Student: The target is 8-oxo-dGTP diphosphatase, with this sequence: MKVIKVVAAIIHEDHKILIAKRNYGEFDGLFEFPGGKVEPGETGEEAIVREIQEEMHVDIAVERFYTNVQYDYPTFHLDMDCYLCHLEDHHLKLDAHSEVKWIDHDDPSIKWCPADTFVINTLIERGF

The starting minibinder is: GREKAKAEARKVTLEAQKQSKTAKKAWIKVNKVAKKLSPEDAEIYKEVFNKLALIKYPDDMDAP

Predicted complex (target, then binder):
């Protein structure tokens, strides 16, 4: 099975985390921690900074690695490293998402992408 | 109409795919056009994009 290496940003501020609703593809309308594929020659930290700039037009600072998610989709295996980050700029422009939310708790109204359920569950386990 | 919007969406999508290694990069280009349209036409662009992306990027599933 093909392995796809991705990175995601857990952007936190004032005890809340930023989540974003996808606006295209199979997971259109589902929430995720924003991120994307690591490109050749990038570190994971370089990739997440680039992805957030591409998707949201803001700068983030990476604080540390947070968790890894391994998840099997029907045609590929996802290997996702998640980093704790903070915004350096608050003027978000959304090119790949229909909305963002700042949350301080999970909620049944939030429909998650499958792999991102493991991220939110880990956040809850660790005291989010 | 709807068929005209589909034809334009196909044109825009194929050009974006030519310049993009991933579905997401192609979508960002297409969505810059779609954002300027009526909600109905923007939805048509998304429908066309999603269909064509499965063909162009068969292994580039929407990895969140």
């Amino acid at each position: 099975m093909k392995v796809i290496k991705v990175v995601a940003a857990i952007i936190h501020e004032d005890h809340k985390i930023l989540i974003a609703k996808r606006n295209y593809g199979e997971f259109d309308g589902l929430f995720e921690f924003p991120g994307g594929k690591v490109e050749p020659g990038e570190t994971g930290e370089e990739a997440i900074v680039r992805e957030i700039q591409e998707e949201m037009h803001v700068d983030i600072a990476v604080e540390r690695f947070y968790t890894n998610v391994q998840y099997d989709y029907p045609t590929f295996h996802l290997d996702m490293d998640c980093y704790l980050c903070h915004l350096e700029d608050h003027h978000l422009k959304l090119d790949a998402h229909s909305e963002v939310k700042w949350i301080d708790h999970d909620d049944p109204s939030i429909k998650w992408c499958p792999a991102d359920t493991f991220v939110i569950n880990t956040l809850i386990e660790r005291g989010f | 109409g709807r068929e005209k919007a589909k034809a334009e969406a196909r044109k825009v999508t194929l050009e974006a795919q030519k310049q993009s290694k991933t579905a997401k990069k192609a979508w960002i280009k297409v969505n810059k056009v779609a954002k300027k349209l009526s909600p109905e036409d923007a939805e048509i662009y998304k429908e066309v994009f999603n269909k064509l992306a499965l063909i162009k990027y068969p292994d580039d599933m929407d990895a969140p």

Where do they meet?

Tutor: The binder's second and third helices and its tail face a site that includes the target's N23–D28 loop, acidic E51, E55 and D95, and hydrophobic I4 and F76. All structures and mutation effects here come from computer prediction, not measurement. Each mutant is compared with the parent sequence, the best design so far.

Student: Is predicted binding better after D60E, or not?

Tutor: Not better; essentially unchanged. In the binder's tail, D60 forms a salt bridge with target K37. Glutamate keeps the charge but is longer, and only grazes that lysine.

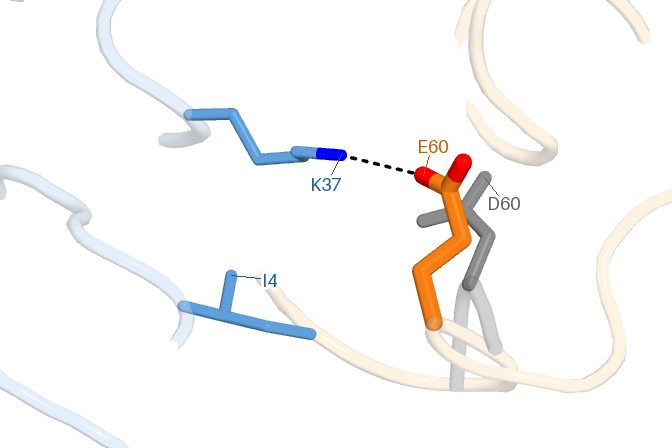
D60E beside target I4 and K37, with the old side chain gray, the new one orange and target residues blue. Only one of the repeated predictions is pictured each time, with dashes for its possible hydrogen bonds; the text goes by what most predictions agree on, which may be fewer bonds.

Student: Describe the change in predicted affinity from D60P.

Tutor: Predicted affinity holds steady. Proline makes no lasting target contact, and binder D62 also loses its salt bridge with target R22. Neither charge pair seems essential.

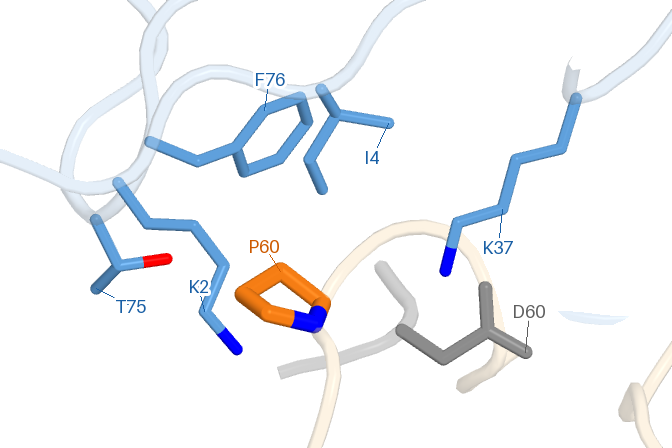
D60P with target K2, I4, K37, T75 and F76.

Student: Does D60A lose or gain predicted affinity?

Tutor: Neither gain nor loss. Alanine gives up the bridge to target K37 and just brushes I4. Binder D59 gains a salt bridge with target K2 while binder M61 leaves target F76, changes that may offset each other.

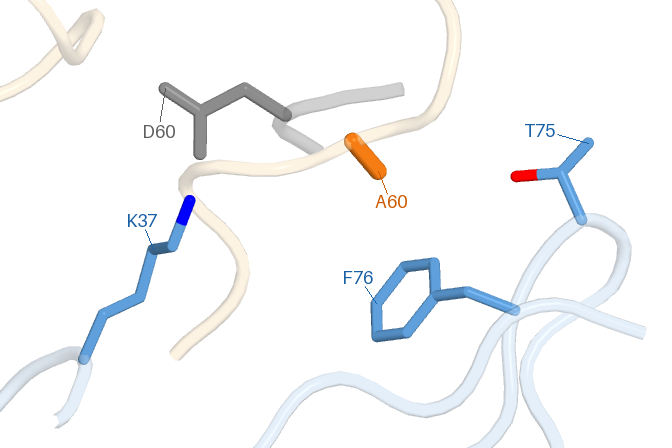
D60A near target K37, T75 and F76.

Student: Is the F49M mutant predicted to bind less well than the parent sequence?

Tutor: Yes, much weaker binding is predicted. F49, in helix 3, rests against target Y24, whereas methionine finds no stable contact. Binder K46 also loses its hydrogen bond to target N23. A flat, rigid ring probably supports the tyrosine better than a flexible chain does.

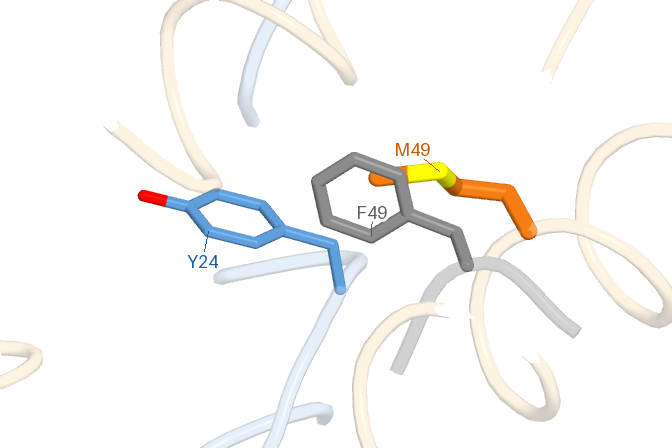
F49M beside target Y24.

Student: After N50S, does predicted binding go down?

Tutor: No, it goes up instead. Both side chains at this helix 3 position hydrogen-bond to the backbone of target G25. Elsewhere, binder T22 gains contact with target K37 and the backbone of binder D62 bonds to target R22, but other contacts disappear, so the cause is unclear. N50S enters the parent sequence.

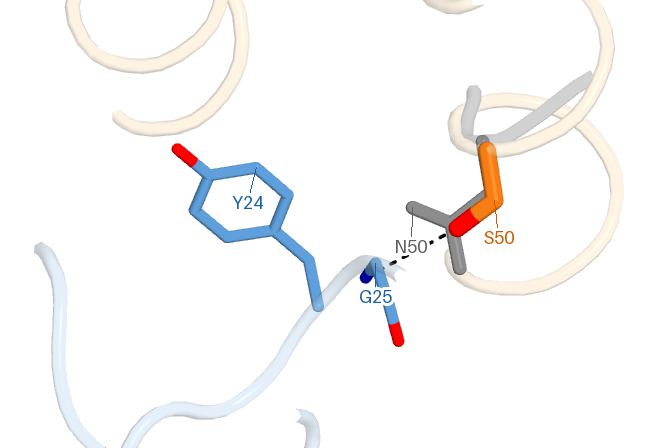
N50S with target Y24 and G25.

Student: After A63E, how well is this binder expected to bind?

Tutor: Probably far less well than before. The tail's A63 nestles against target I4 and F76. Glutamate keeps those contacts and adds salt bridges with target K2 and K37, yet binder F49 separates from target Y24. A larger, charged residue here may disturb the wider fit.

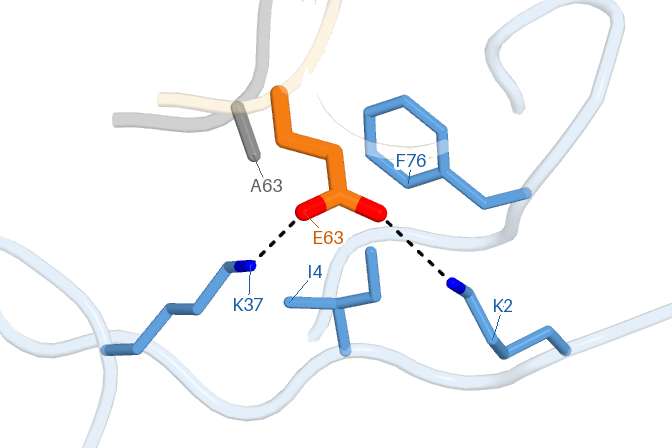
A63E among target K2, I4, K37 and F76.

Student: Is predicted binding better after K24L?

Tutor: No, it's much worse. Binder K24, in helix 2, hydrogen-bonds to the backbone of target G35 and pairs with E55. Leucine touches target Y24 and E55 but can make neither polar interaction, and the binder shifts position. This acidic spot appears to need the positive amine.

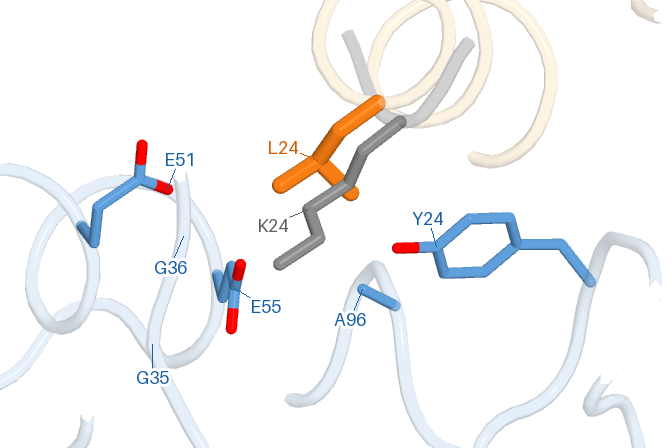
K24L with target Y24, G35, G36, E51, E55 and A96.

Student: How does predicted affinity change with D60T?

Tutor: It rises. Threonine trades the salt bridge with target K37 for packing against I4, and binder D59 settles against target T75. Its branched, methyl-bearing side chain may fit the isoleucine in a way that glutamate, proline and alanine do not, though those mutants have a different parent sequence. D60T is carried forward.

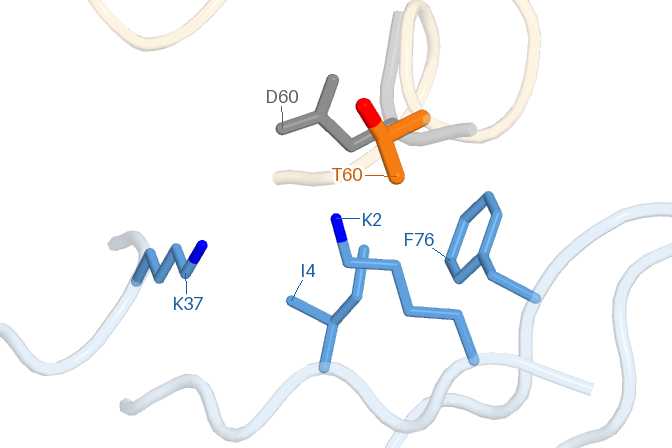
D60T with target K2, I4, K37 and F76.

Student: Does Q17V lose or gain predicted affinity?

Tutor: It loses a great deal. Neither residue at this helix 1 position has a lasting target contact, so the effect looks indirect. Binder I28, K32 and D59 lose packing against target A96, D95 and T75, respectively. Valine suits helices less well than glutamine and might unsettle the fold.

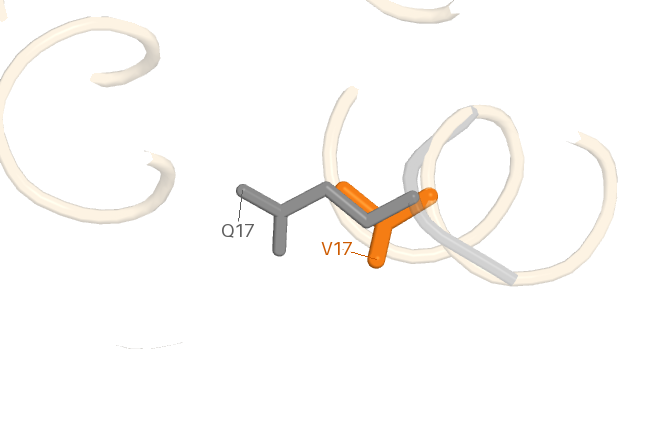
Q17V, with no target residue near enough to draw.

Student: Would Q19K/S50N be expected to bind less well than the parent sequence?

Tutor: No; better binding is expected. Position 19, in helix 1, stays clear of the target with either residue. The restored N50 bonds to the backbone of target G25, as serine does, and binder K46 regains its hydrogen bond to target N23. Neither mutation can take the credit alone, and serine's earlier advantage may depend on context. Both join the parent sequence.

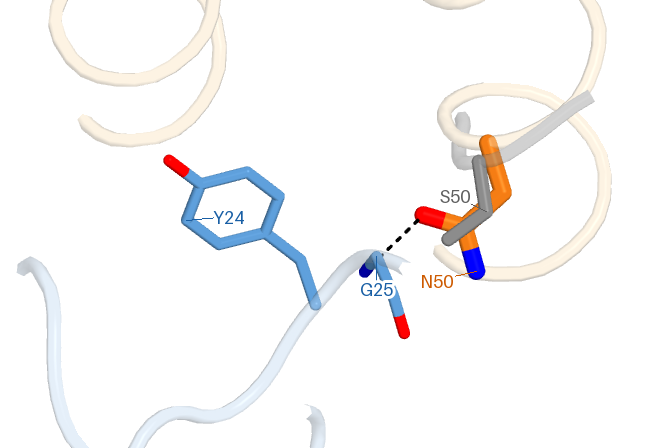
S50N beside target Y24 and G25.

Student: After K35P/D62L, does predicted binding go down?

Tutor: Yes, sharply. Binder K35, in helix 2, bonds to the backbone of target L94 and pairs with D95; proline does neither and tends to disrupt helices. In the tail, L62 loses aspartate's hydrogen bond to target E26 but adds packing against Y73 and F76. Proline is a plausible cause, though the pair doesn't isolate it.

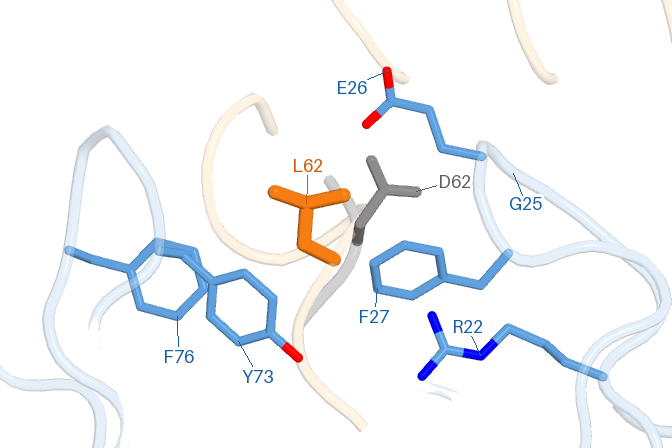
D62L with target R22, G25, E26, F27, Y73 and F76.

Student: After D59T/A63Q, how well is it expected to bind?

Tutor: Probably much less well. Binder D59 lies against target T75 and bonds to it through its own backbone, while threonine only skims T75 and F76. Q63 keeps alanine's contact with target F76 and reaches I4 too. The result echoes A63E, hinting that position 63 should stay small, but D59T could also be responsible.

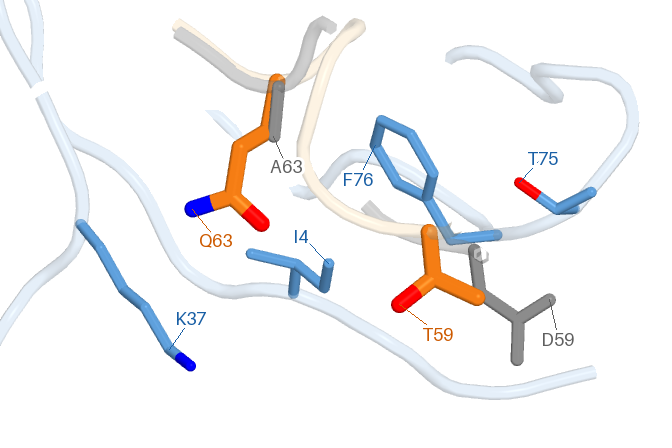
A63Q and D59T with target I4, K37, T75 and F76.

Student: Is predicted binding better after K32M/D62I, or not?

Tutor: Not better; it's worse. Methionine removes the salt bridge between binder K32, in helix 2, and target D95. I62, like leucine, adds packing against target Y73 and F76 and drops the hydrogen bond to E26. Binder F49 and D59 also lose their contacts with target Y24 and T75. Either mutation could contribute.

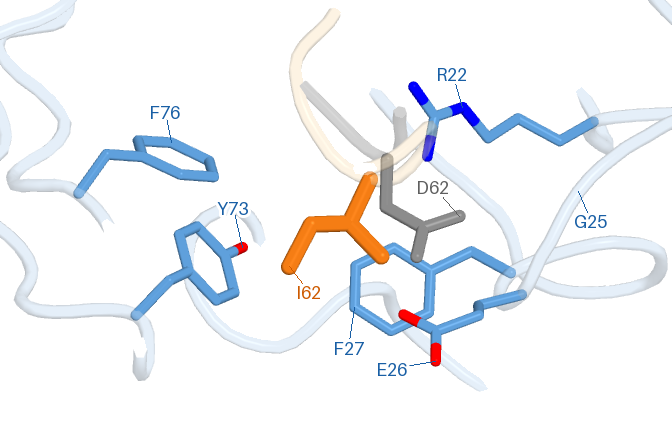
D62I with target R22, G25, E26, F27, Y73 and F76.

Student: Describe the change in predicted affinity from F49M in the current parent sequence.

Tutor: Predicted affinity falls steeply. With the phenylalanine that leans on target Y24 replaced, no reliable bound arrangement emerges, so new contacts can't be described. The same result in two backgrounds suggests that the ring matters.

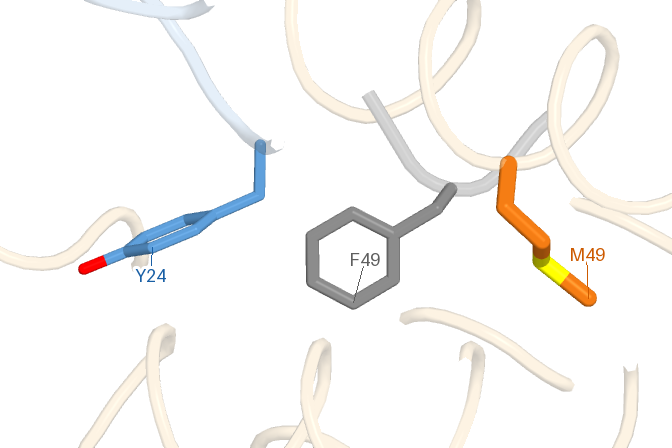
F49M near target Y24.

Student: Does P58H lose or gain predicted affinity?

Tutor: It loses predicted affinity. Binder P58 only brushes target T75, and histidine makes no consistent contact, which explains little. Proline's restricted backbone may help position the tail residues that follow.

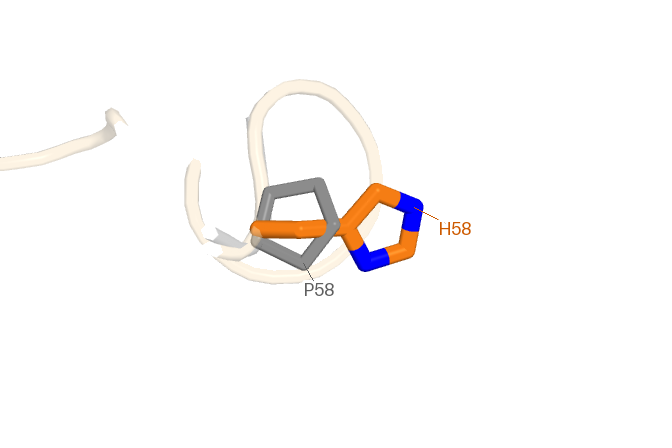
P58H, with no target residue close enough to show.

Student: Is the D62A mutant predicted to bind less well than the parent sequence?

Tutor: No, comparable binding is predicted. Alanine keeps the backbone hydrogen bond to target R22 and the packing against F27, and adds contact with F76. It loses the hydrogen bond to target E26's backbone but also removes a negative charge near that glutamate, so the effects may cancel.

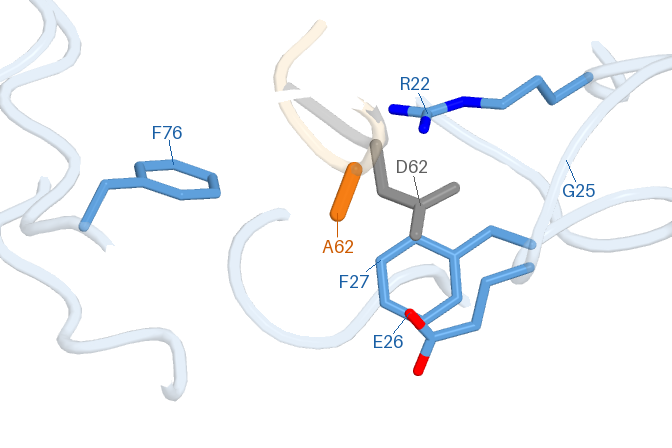
D62A with target R22, G25, E26, F27 and F76.

Student: After K32D/K46I, does predicted binding go down?

Tutor: Yes, it goes down. Binder D32 puts a negative charge beside target D95, where lysine forms a salt bridge. In helix 3, K46 bonds to the backbone of target N23 and pairs with D28, whereas isoleucine hardly reaches either. Both changes look unfavorable, but their shares can't be separated.

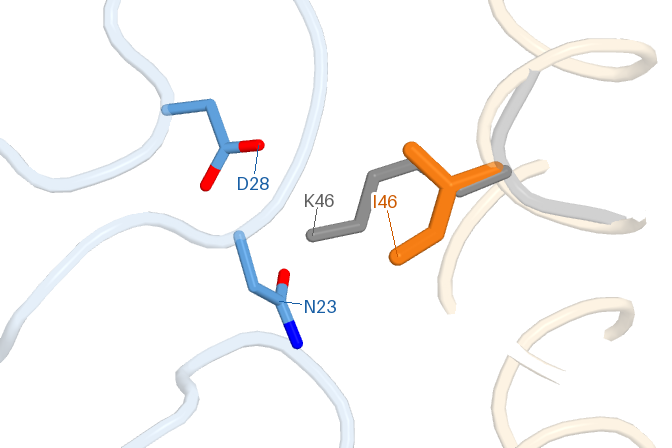
K46I beside target N23 and D28.

Student: Which design is best overall?

Tutor: The one with Q19K/D60T relative to the start, position 50 having returned to asparagine. It is predicted to bind far better than the starting design, with a confidently modelled interface. Its sequence is: GREKAKAEARKVTLEAQKKSKTAKKAWIKVNKVAKKLSPEDAEIYKEVFNKLALIKYPDTMDAP

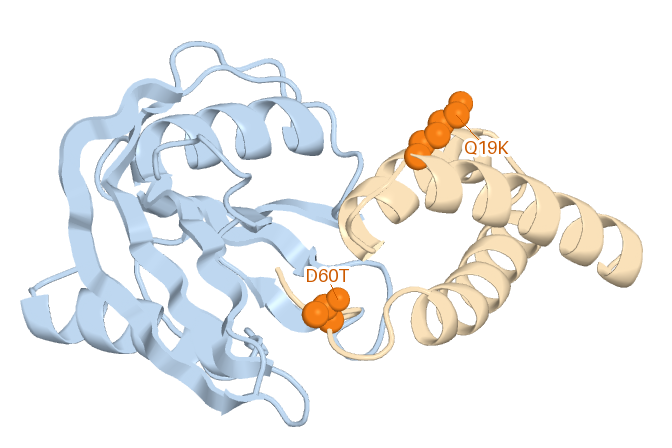
The final complex, with the target pale blue, the binder pale orange and side chains that differ from the start as orange spheres.

Student: So what does this target want from a binder?

Tutor: The predictions favor lysines facing its acidic residues: binder K24 at target E51 and E55, K32 and K35 at D95, and K46 at D28. Only K24 has support from a single mutation. They also favor an aromatic ring at binder position 49 against target Y24, and a small polar side chain at 50 that bonds to the backbone of target G25. Binder K25, W27, I28 and N31 contribute contacts too, but remain untested.

In the tail, the predictions favor proline at 58, threonine at 60 against target I4, and alanine at 63 against target F76, while 62 accepts aspartate or alanine. They argue against stripping the interface lysines of their charge, replacing F49 with methionine, placing valine at 17, or adding long polar side chains at 63, even when these make new salt bridges.